The antibody Fv in this run covered a patch of loops and strands, with a little helix, where charged and aromatic side chains lay together. The target was a NUDIX domain-containing protein from a Candidatus Lokiarchaeota archaeon. All structures and binding outcomes here were computed, not measured.

Target sequence: MSKNRKERKFPRITIDSIVDLGDSIVLIKRLNPPFEGQWAIPGGFIELGERVEDAVIRETKEETGLDVRIKNIFNVYSDPNRDPRGHTITLVYICDNIGNADKNLKANTDAEEVRIFKKEEIQNLKLAFDHSKILNDYLNNIK

Starting Fv: VH: EVKLHQSGAELVNPGASVKISCKAPGYLFNDGPMEWVKQRPGHGLEWIGEINPNIGETNYNEKFKDKATFTADTSSNTAYMQLSSLTSDDSAVYYCAKGGFKYWGQGTTVTVSS VL: DIELTQSPSSMYASLGERVTITCKASQDVLKDLNWFQQKPGKSPKTLIYHASKLKDGVPSRFSGSGSGQDYSLIISSLEFEDMGIYYCLQDFQIPTTFGGGTKLELK

Co-folded model of the target and the binder:
């Protein structure tokens, strides 16, 4: 029983945006599975034809209401099991907020779904995916 | 209705260890941490800790970090909690939970003989 | 650790009565607060999650409200099957903590 040419399978790619406000970072609360009700780094899937840097800015704006500029890539996280939706690689970027985070955050988002956390609060939060590892790596790197 | 299935009741001697299992449907098992909770008659509920079965990451309540050990087997969608060096204070009903505590197991009664 | 204080610790109510149970947290828990019911000899049954969201299959007479440190579970019209103990829990910070419970009995 022969088939037509097999389509190549590949992992999906997301971005995650660490919006660093100095003593604080911005997190979102997930409304849907997987990890419903847990805090997460803002992020999402890259769209076909989209540059990674554009996805970072777009997803950060969509989820937090903040305009950001990219400071640098931090790291890539690629455990095949990190995302229960399927094999997903995430590119983690460090971003600076443009403008007033307190004002823009409240104007564009539900206060129960997006929040500024002091960096010392992070270790006690229940975080989605591998985001505890990501944030611990980041916070230890900047000490 | 979503069901978490726990292993059966245990009657054990002081100083022994027990291993409690909790099985969830695959889609739920892979979705966030498995939680473990202790309930003693008249003492309310206590969070023991959790394991993210996908990556093996654990968080223990400090009170239980020398008592409980979590493992998970993703191939069977089953998480485990081992309790060591049992005393009468460990006699309780132990629950697993999933989905941010939306779904609970039926409970496993552990009785440590005196 | 975040302490949760439930009030009352027990109560009697009549069929058809509106029942309100409260849970006060020692700090803001950002609506990461669940309500569950436990009947004697049975496992917990979640009613409300994220302070106000009704779990699928739970009767609409149950509702939750609140924010910050102050949360409530409301039963709009008490039914016989609602007897049991009601608990809150916060899932905002580790360790997860539980209220002391509210025992609800029919008059």
């Amino acid at each position: 029983m022969s088939k037509n040419r097999k389509e190549r399978k590949f992992p999906r790619i997301t971005i995650d945006s660490i919006v660093d406000l100095g003593d604080s970072i911005v997190l979102i609360k997930r409304l849907n599975p997987p990890f419903e009700g847990q805090w997460a780094i803002p992020g999402g899937f890259i769209e076909l034809g989209e540059r990674v840097e554009d996805a970072v800015i777009r997803e950060t704006k969509e989820e937090t209401g903040l305009d950001v500029r990219i400071k640098n890539i931090f790291n890539v996280y690629s455990d095949p099991n990190r995302d229960p939706r399927g094999h997903t690689i995430t590119l983690v970027y460090i971003c600076d907020n443009i403008g007033n985070a307190d004002k823009n955050l409240k104007a564009n988002t539900d206060a129960e779904e997006v929040r500024i956390f002091k960096k010392e609060e992070i270790q006690n939060l229940k975080l989605a995916f591998d985001h505890s590892k990501i944030l611990n790596d980041y916070l230890n790197n900047i000490k | 209705e979503v069901k978490l299935h726990q292993s059966g009741a245990e009657l054990v001697n002081p100083g022994a260890s027990v291993k409690i299992s909790c099985k969830a449907p695959g889609y739920l098992f892979n979705d966030g941490p498995m939680e473990w909770v202790k309930q003693r008659p008249g003492h309310g509920l206590e969070w023991i800790g959790e394991i993210n079965p996908n990556i093996g990451e654990t968080n223990y309540n400090e009170k239980f970090k020398d008592k409980a050990t979590f493992t998970a087997d993703t191939s069977s969608n089953t998480a485990y909690m081992q309790l060591s060096s049992l005393t009468s204070d460990d006699s309780a009903v132990y629950y697993c939970a999933k989905g941010g505590f939306k779904y609970w197991g039926q409970g496993t009664t552990v009785t440590v003989s005196s | 650790d975040i302490e949760l204080t439930q009030s009352p610790s027990s109560m009697y109510a009549s069929l058809g009565e509106r029942v309100t149970i409260t849970c006060k947290a020692s700090q803001d828990v950002l609506k990461d607060l669940n309500w569950f019911q436990q009947k004697p000899g049975k496992s917990p049954k979640t009613l409300i999650y994220h302070a106000s969201k009704l779990k699928d299959g739970v009767p609409s007479r149950f509702s939750g409200s609140g924010s910050g440190q102050d949360y409530s579970l409301i039963i709009s019209s008490l039914e016989f099957e609602d007897m049991g103990i009601y608990y809150c829990l916060q899932d905002f910070q580790i360790p997860t903590t539980f209220g002391g419970g509210t025992k609800l009995e029919l008059k």

Numbering is sequential along each chain. HC and LC mark the binder's heavy and light chains, and unmarked residues belong to the target. Each trial was compared with the parent, the best design up to that point.

Trial 1 made LC K31N, at a lysine that only grazed Lys29. Predicted affinity was essentially unchanged, and the parent stayed. The asparagine was just as peripheral, suggesting that this side chain contributed little.

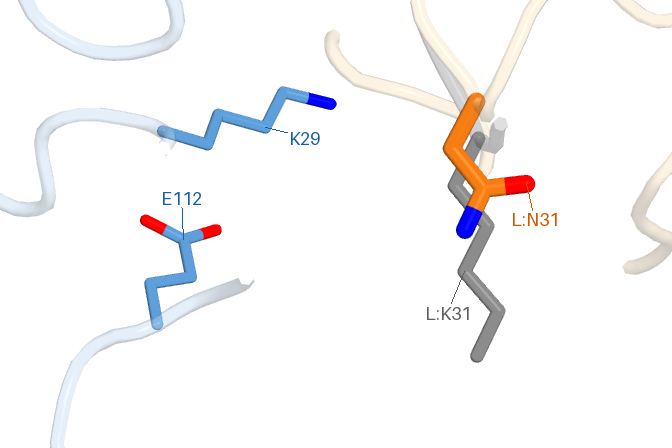
LC K31N near Lys29 and Glu112, with the old side chain gray, the new one orange and target residues blue. Throughout, dashed lines are the polar contacts of just the one model drawn; some don't hold up in repeat predictions, and the text doesn't count them.

Trial 2 combined HC N30T + LC T96S. HC Asn30 had brushed Pro84, and LC Thr96 had hydrogen-bonded to Lys126. The modelled interface improved, making this the new parent. Both contacts persisted, so they offered no clear explanation. Serine kept the hydroxyl while shedding a methyl, which may have eased the fit, but neither mutation was isolated.

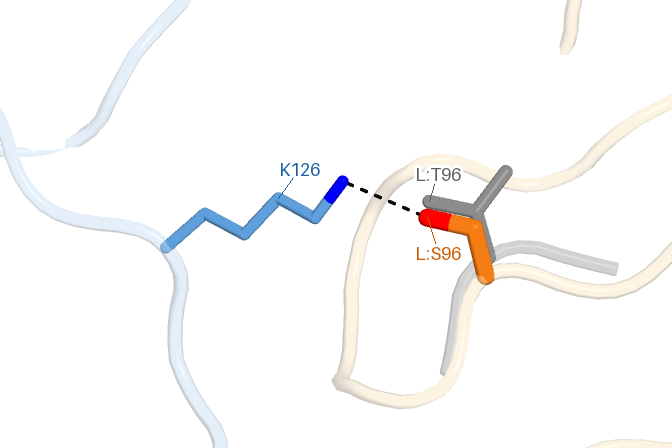
LC T96S beside Lys126.

In trial 3, LC S96K replaced that hydroxyl partner of Lys126. The mutation was predicted to weaken binding and was dropped. The new lysine lay against Lys126 without the hydrogen bond, probably trading a favorable polar contact for repulsion between like charges.

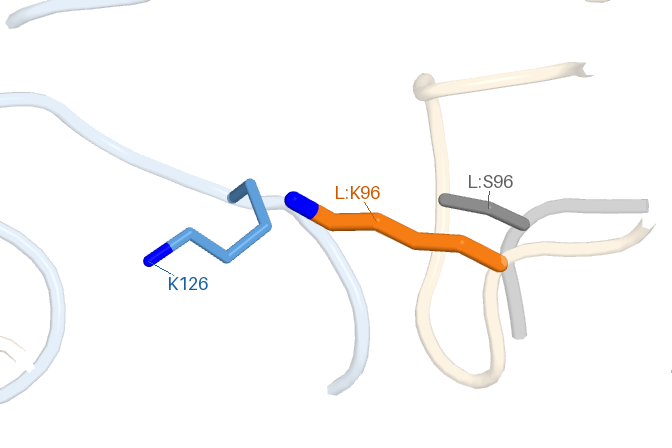
LC S96K and the target's Lys126.

Trial 4 introduced HC N54Y + HC K102H + LC H50N. HC Asn54 had lightly touched Asn81 and Pro84, HC Lys102 had formed a salt bridge with Glu36, and LC His50 had skimmed Glu112. Predicted affinity decreased sharply, and the parent was kept. The variant could not be placed reliably. Removing the lysine's charge was a plausible cause, though the mutations could not be separated.

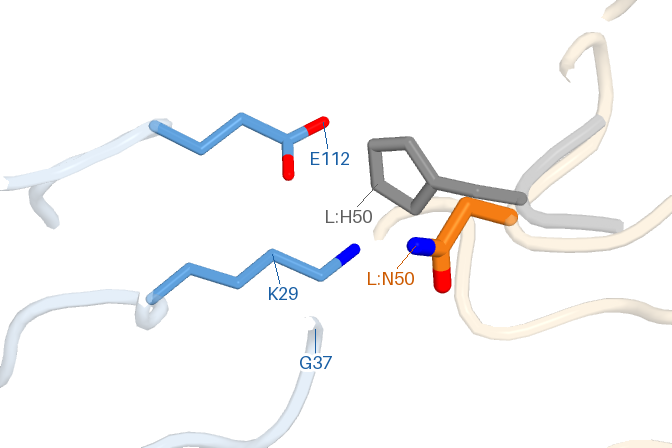
LC H50N with Lys29, Gly37 and Glu112.

Trial 5 tested LC F92W alone, where phenylalanine had rested against Phe117 and Leu125. The variant was far inferior by the score and was discarded. No credible binding geometry emerged, perhaps because the larger indole did not fit this hydrophobic site.

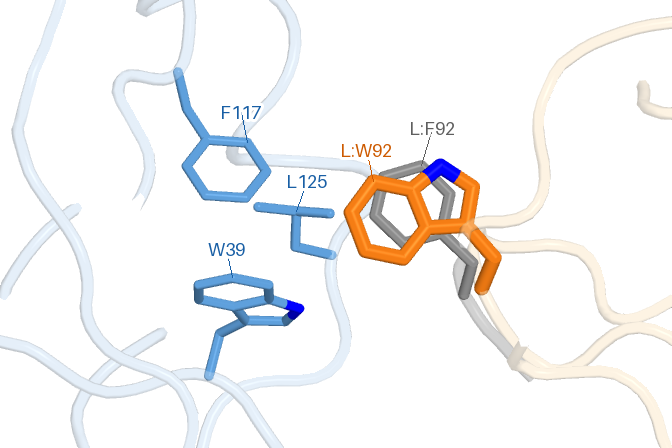
LC F92W among Trp39, Phe117 and Leu125.

Trial 6 paired LC K53T + LC S96P, changing a lysine salt-bridged to Glu112 and the serine bonded to Lys126. The modelled interface deteriorated severely, so the parent stood. The complex had no dependable arrangement to inspect. Threonine lacks the charge, and proline lacks the hydroxyl and constrains the backbone, so either could have been responsible.

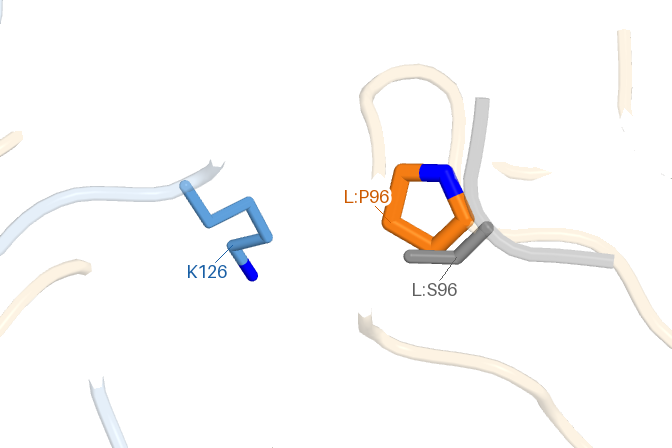
LC S96P next to Lys126.

Trial 7 made LC F92Y + LC S96P, altering the contacts with Phe117 and Leu125 and with Lys126. The pair was predicted to weaken binding greatly and was not kept. Placement was again uncertain. Proline was common to this trial and the previous one, which made it a suspect, but tyrosine's hydroxyl might also have been awkward among nonpolar neighbors.

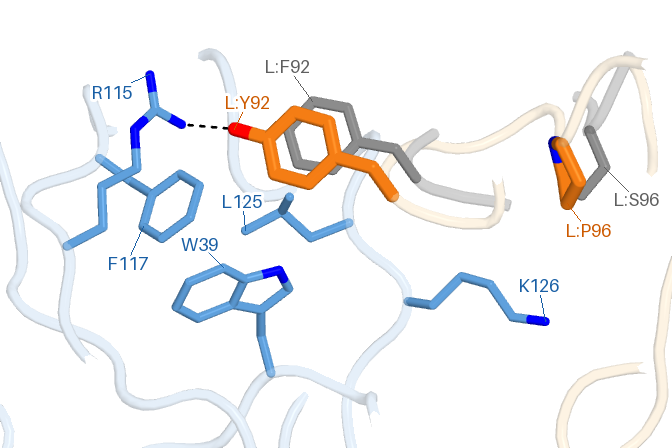
LC F92Y + LC S96P with Trp39, Arg115, Phe117, Leu125 and Lys126.

Trial 8 made HC T30S, at a threonine in marginal contact with Pro84. The score hardly moved, and threonine was retained. Serine made the same faint contact, so the methyl appeared dispensable.

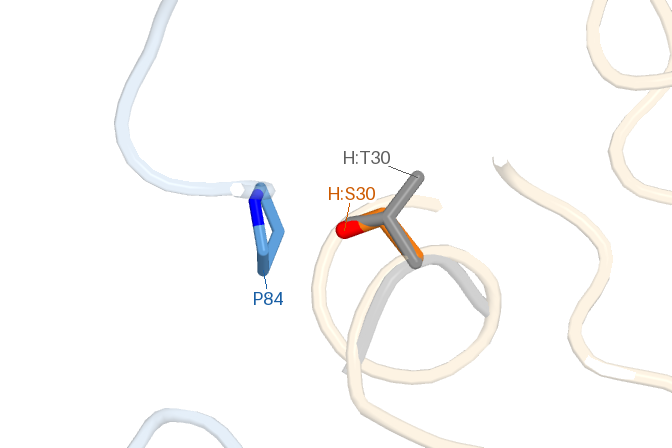
HC T30S near Pro84.

Trial 9 joined HC D31I + LC F92W. HC Asp31 had leaned on Pro34 and hydrogen-bonded to the Phe35 backbone, while LC Phe92 had met Phe117 and Leu125. Predicted affinity fell steeply, leaving the parent in place. No trustworthy pose was found. Since tryptophan alone had done similar damage, little could be learned about the isoleucine.

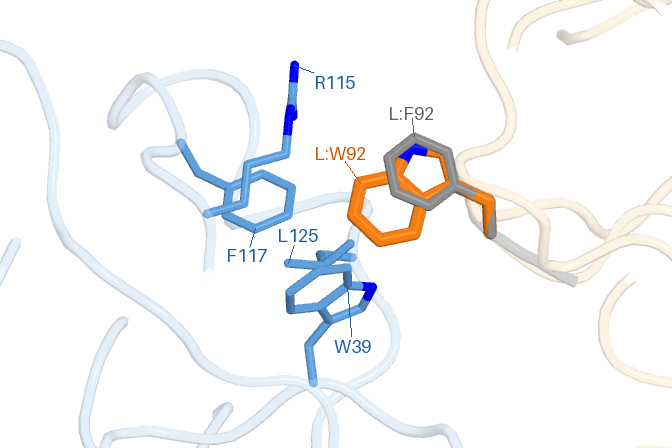
LC F92W, laid onto the earlier design's pose, with Trp39, Arg115, Phe117 and Leu125.

Trial 10 made HC P33V + HC E35M + LC D91G. The proline had grazed Phe35 and Gln38, and both acids had formed salt bridges with Lys126. The variant scored about level with the parent and was not adopted. Valine made no persistent contact, and methionine and glycine only brushed Lys126. The bridges from LC Asp32 to Lys29 and LC Lys53 to Glu112 also disappeared. The contacts did not explain why so much loss was tolerated.

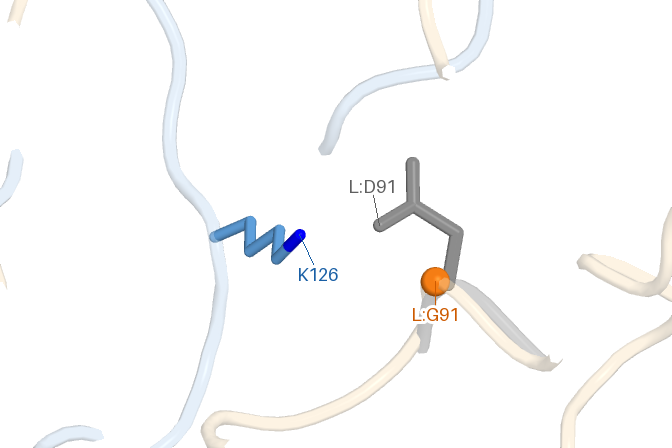
LC D91G beside Lys126.

Trial 11 combined HC I55M + LC K53N. The isoleucine had packed against Arg82 and Asp130, and the lysine had paired with Glu112. This design was markedly inferior by the score and was set aside. Methionine kept those neighbors and reached Asp79, while asparagine lost steady contact with the target. The missing salt bridge may have mattered, but trial 10 had lost it without evident cost, so methionine could not be cleared.

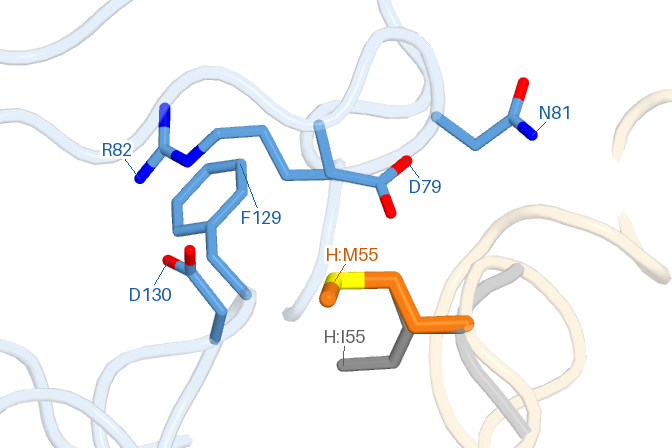
HC I55M with Asp79, Asn81, Arg82, Phe129 and Asp130.

Trial 12 made LC F92L, replacing the ring that lay against Phe117 and Leu125. Predicted affinity increased, and this became the parent. Leucine gave up Phe117, kept Leu125 and gained a backbone-to-backbone hydrogen bond with Lys126. A smaller hydrophobe probably let the loop settle closer, consistent with the poor showing of variants carrying larger rings.

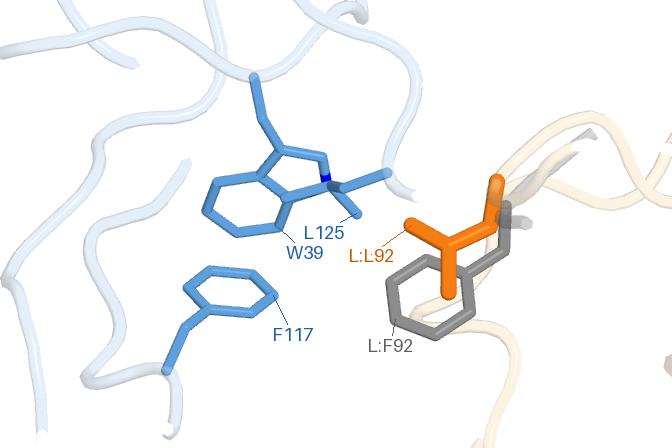
LC F92L among Trp39, Phe117 and Leu125.

Trial 13 tried HC N54F + LC K31S, at an asparagine now packed against Asn81 and a lysine at the fringe of Lys29. Predicted binding stayed about the same, as did the parent. Phenylalanine kept the Asn81 contact, whereas serine made no lasting one. HC Asp31 lost its packing with Pro34, and LC Leu30 its backbone bond to Lys29. An aromatic ring thus seemed acceptable at HC 54.

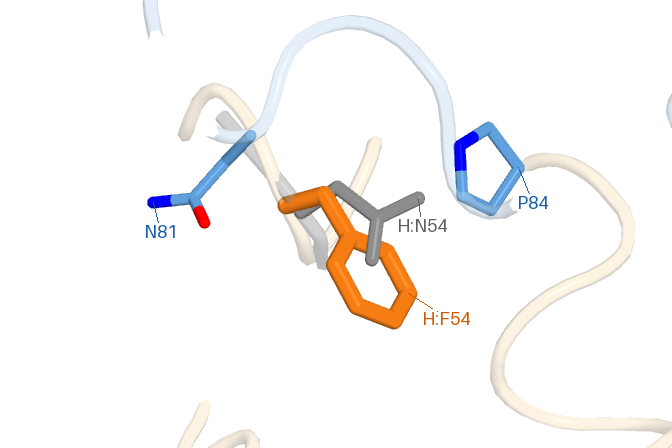
HC N54F near Asn81 and Pro84.

Trial 14 made HC E50Q + LC L30A + LC I94N. HC Glu50 had packed and formed a salt bridge with Lys126. LC Leu30 had contacted Trp39, Arg115 and Phe117, with a backbone bond to Lys29. LC Ile94 had lain against Lys126 and bonded backbone to backbone with Asn124. The set was predicted to strengthen binding and was carried forward. Glutamine only skimmed Lys126, and alanine kept just Arg115 and the Lys29 bond. Asparagine preserved isoleucine's contacts and added a hydrogen bond to Lys126. Elsewhere, HC Ile55 gained Asn81 and LC Gln93 gained Leu125. The new hydrogen bond may have offset the lost salt bridge, but no mutation could be credited individually.

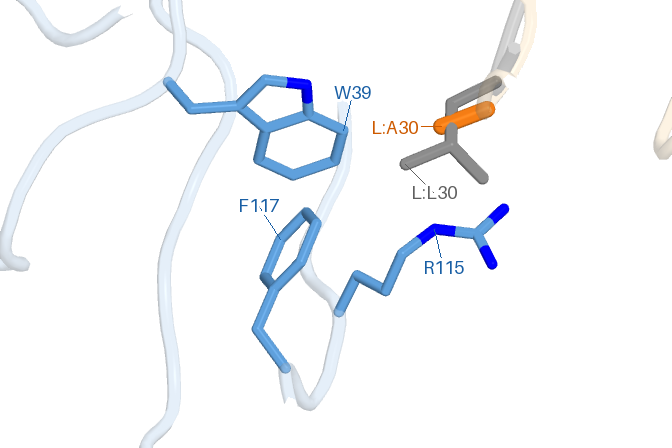
LC L30A with Trp39, Arg115 and Phe117.

That design was the best overall, carrying HC N30T + HC E50Q + LC L30A + LC F92L + LC I94N + LC T96S. It was far superior to the start by the score, and its interface was confidently modelled.

Final Fv: VH: EVKLHQSGAELVNPGASVKISCKAPGYLFTDGPMEWVKQRPGHGLEWIGQINPNIGETNYNEKFKDKATFTADTSSNTAYMQLSSLTSDDSAVYYCAKGGFKYWGQGTTVTVSS VL: DIELTQSPSSMYASLGERVTITCKASQDVAKDLNWFQQKPGKSPKTLIYHASKLKDGVPSRFSGSGSGQDYSLIISSLEFEDMGIYYCLQDLQNPSTFGGGTKLELK

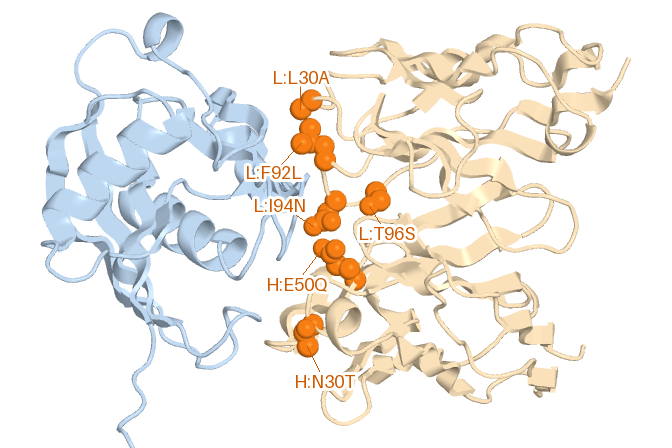
The final complex, target pale blue and binder pale orange, with side chains that differ from the start as orange spheres.

Overall, the predictions favored a binder built around the target's Asn124 to Lys126 stretch. The lysine was met by acids at HC 35 and LC 91, though these were not indispensable, and by small polar side chains at LC 94 and LC 96. Leucine suited LC 92, packing against Trp39 and Leu125, while the backbone at LC 92 and LC 94 bonded to the target's. Around this core, LC Asp28, LC Asp32 and LC Lys53 complemented Arg115, Lys29 and Glu112, respectively. HC Asp31 held Pro34 and Phe35, and HC Ile55 packed against Asn81 and Arg82. HC 30 and LC 31 appeared tolerant of small polar residues. The predictions argued most clearly against tryptophan at LC 92 and lysine at LC 96. Tyrosine at LC 92, proline at LC 96 and replacement of LC Lys53 also looked risky, but were seen only in combination.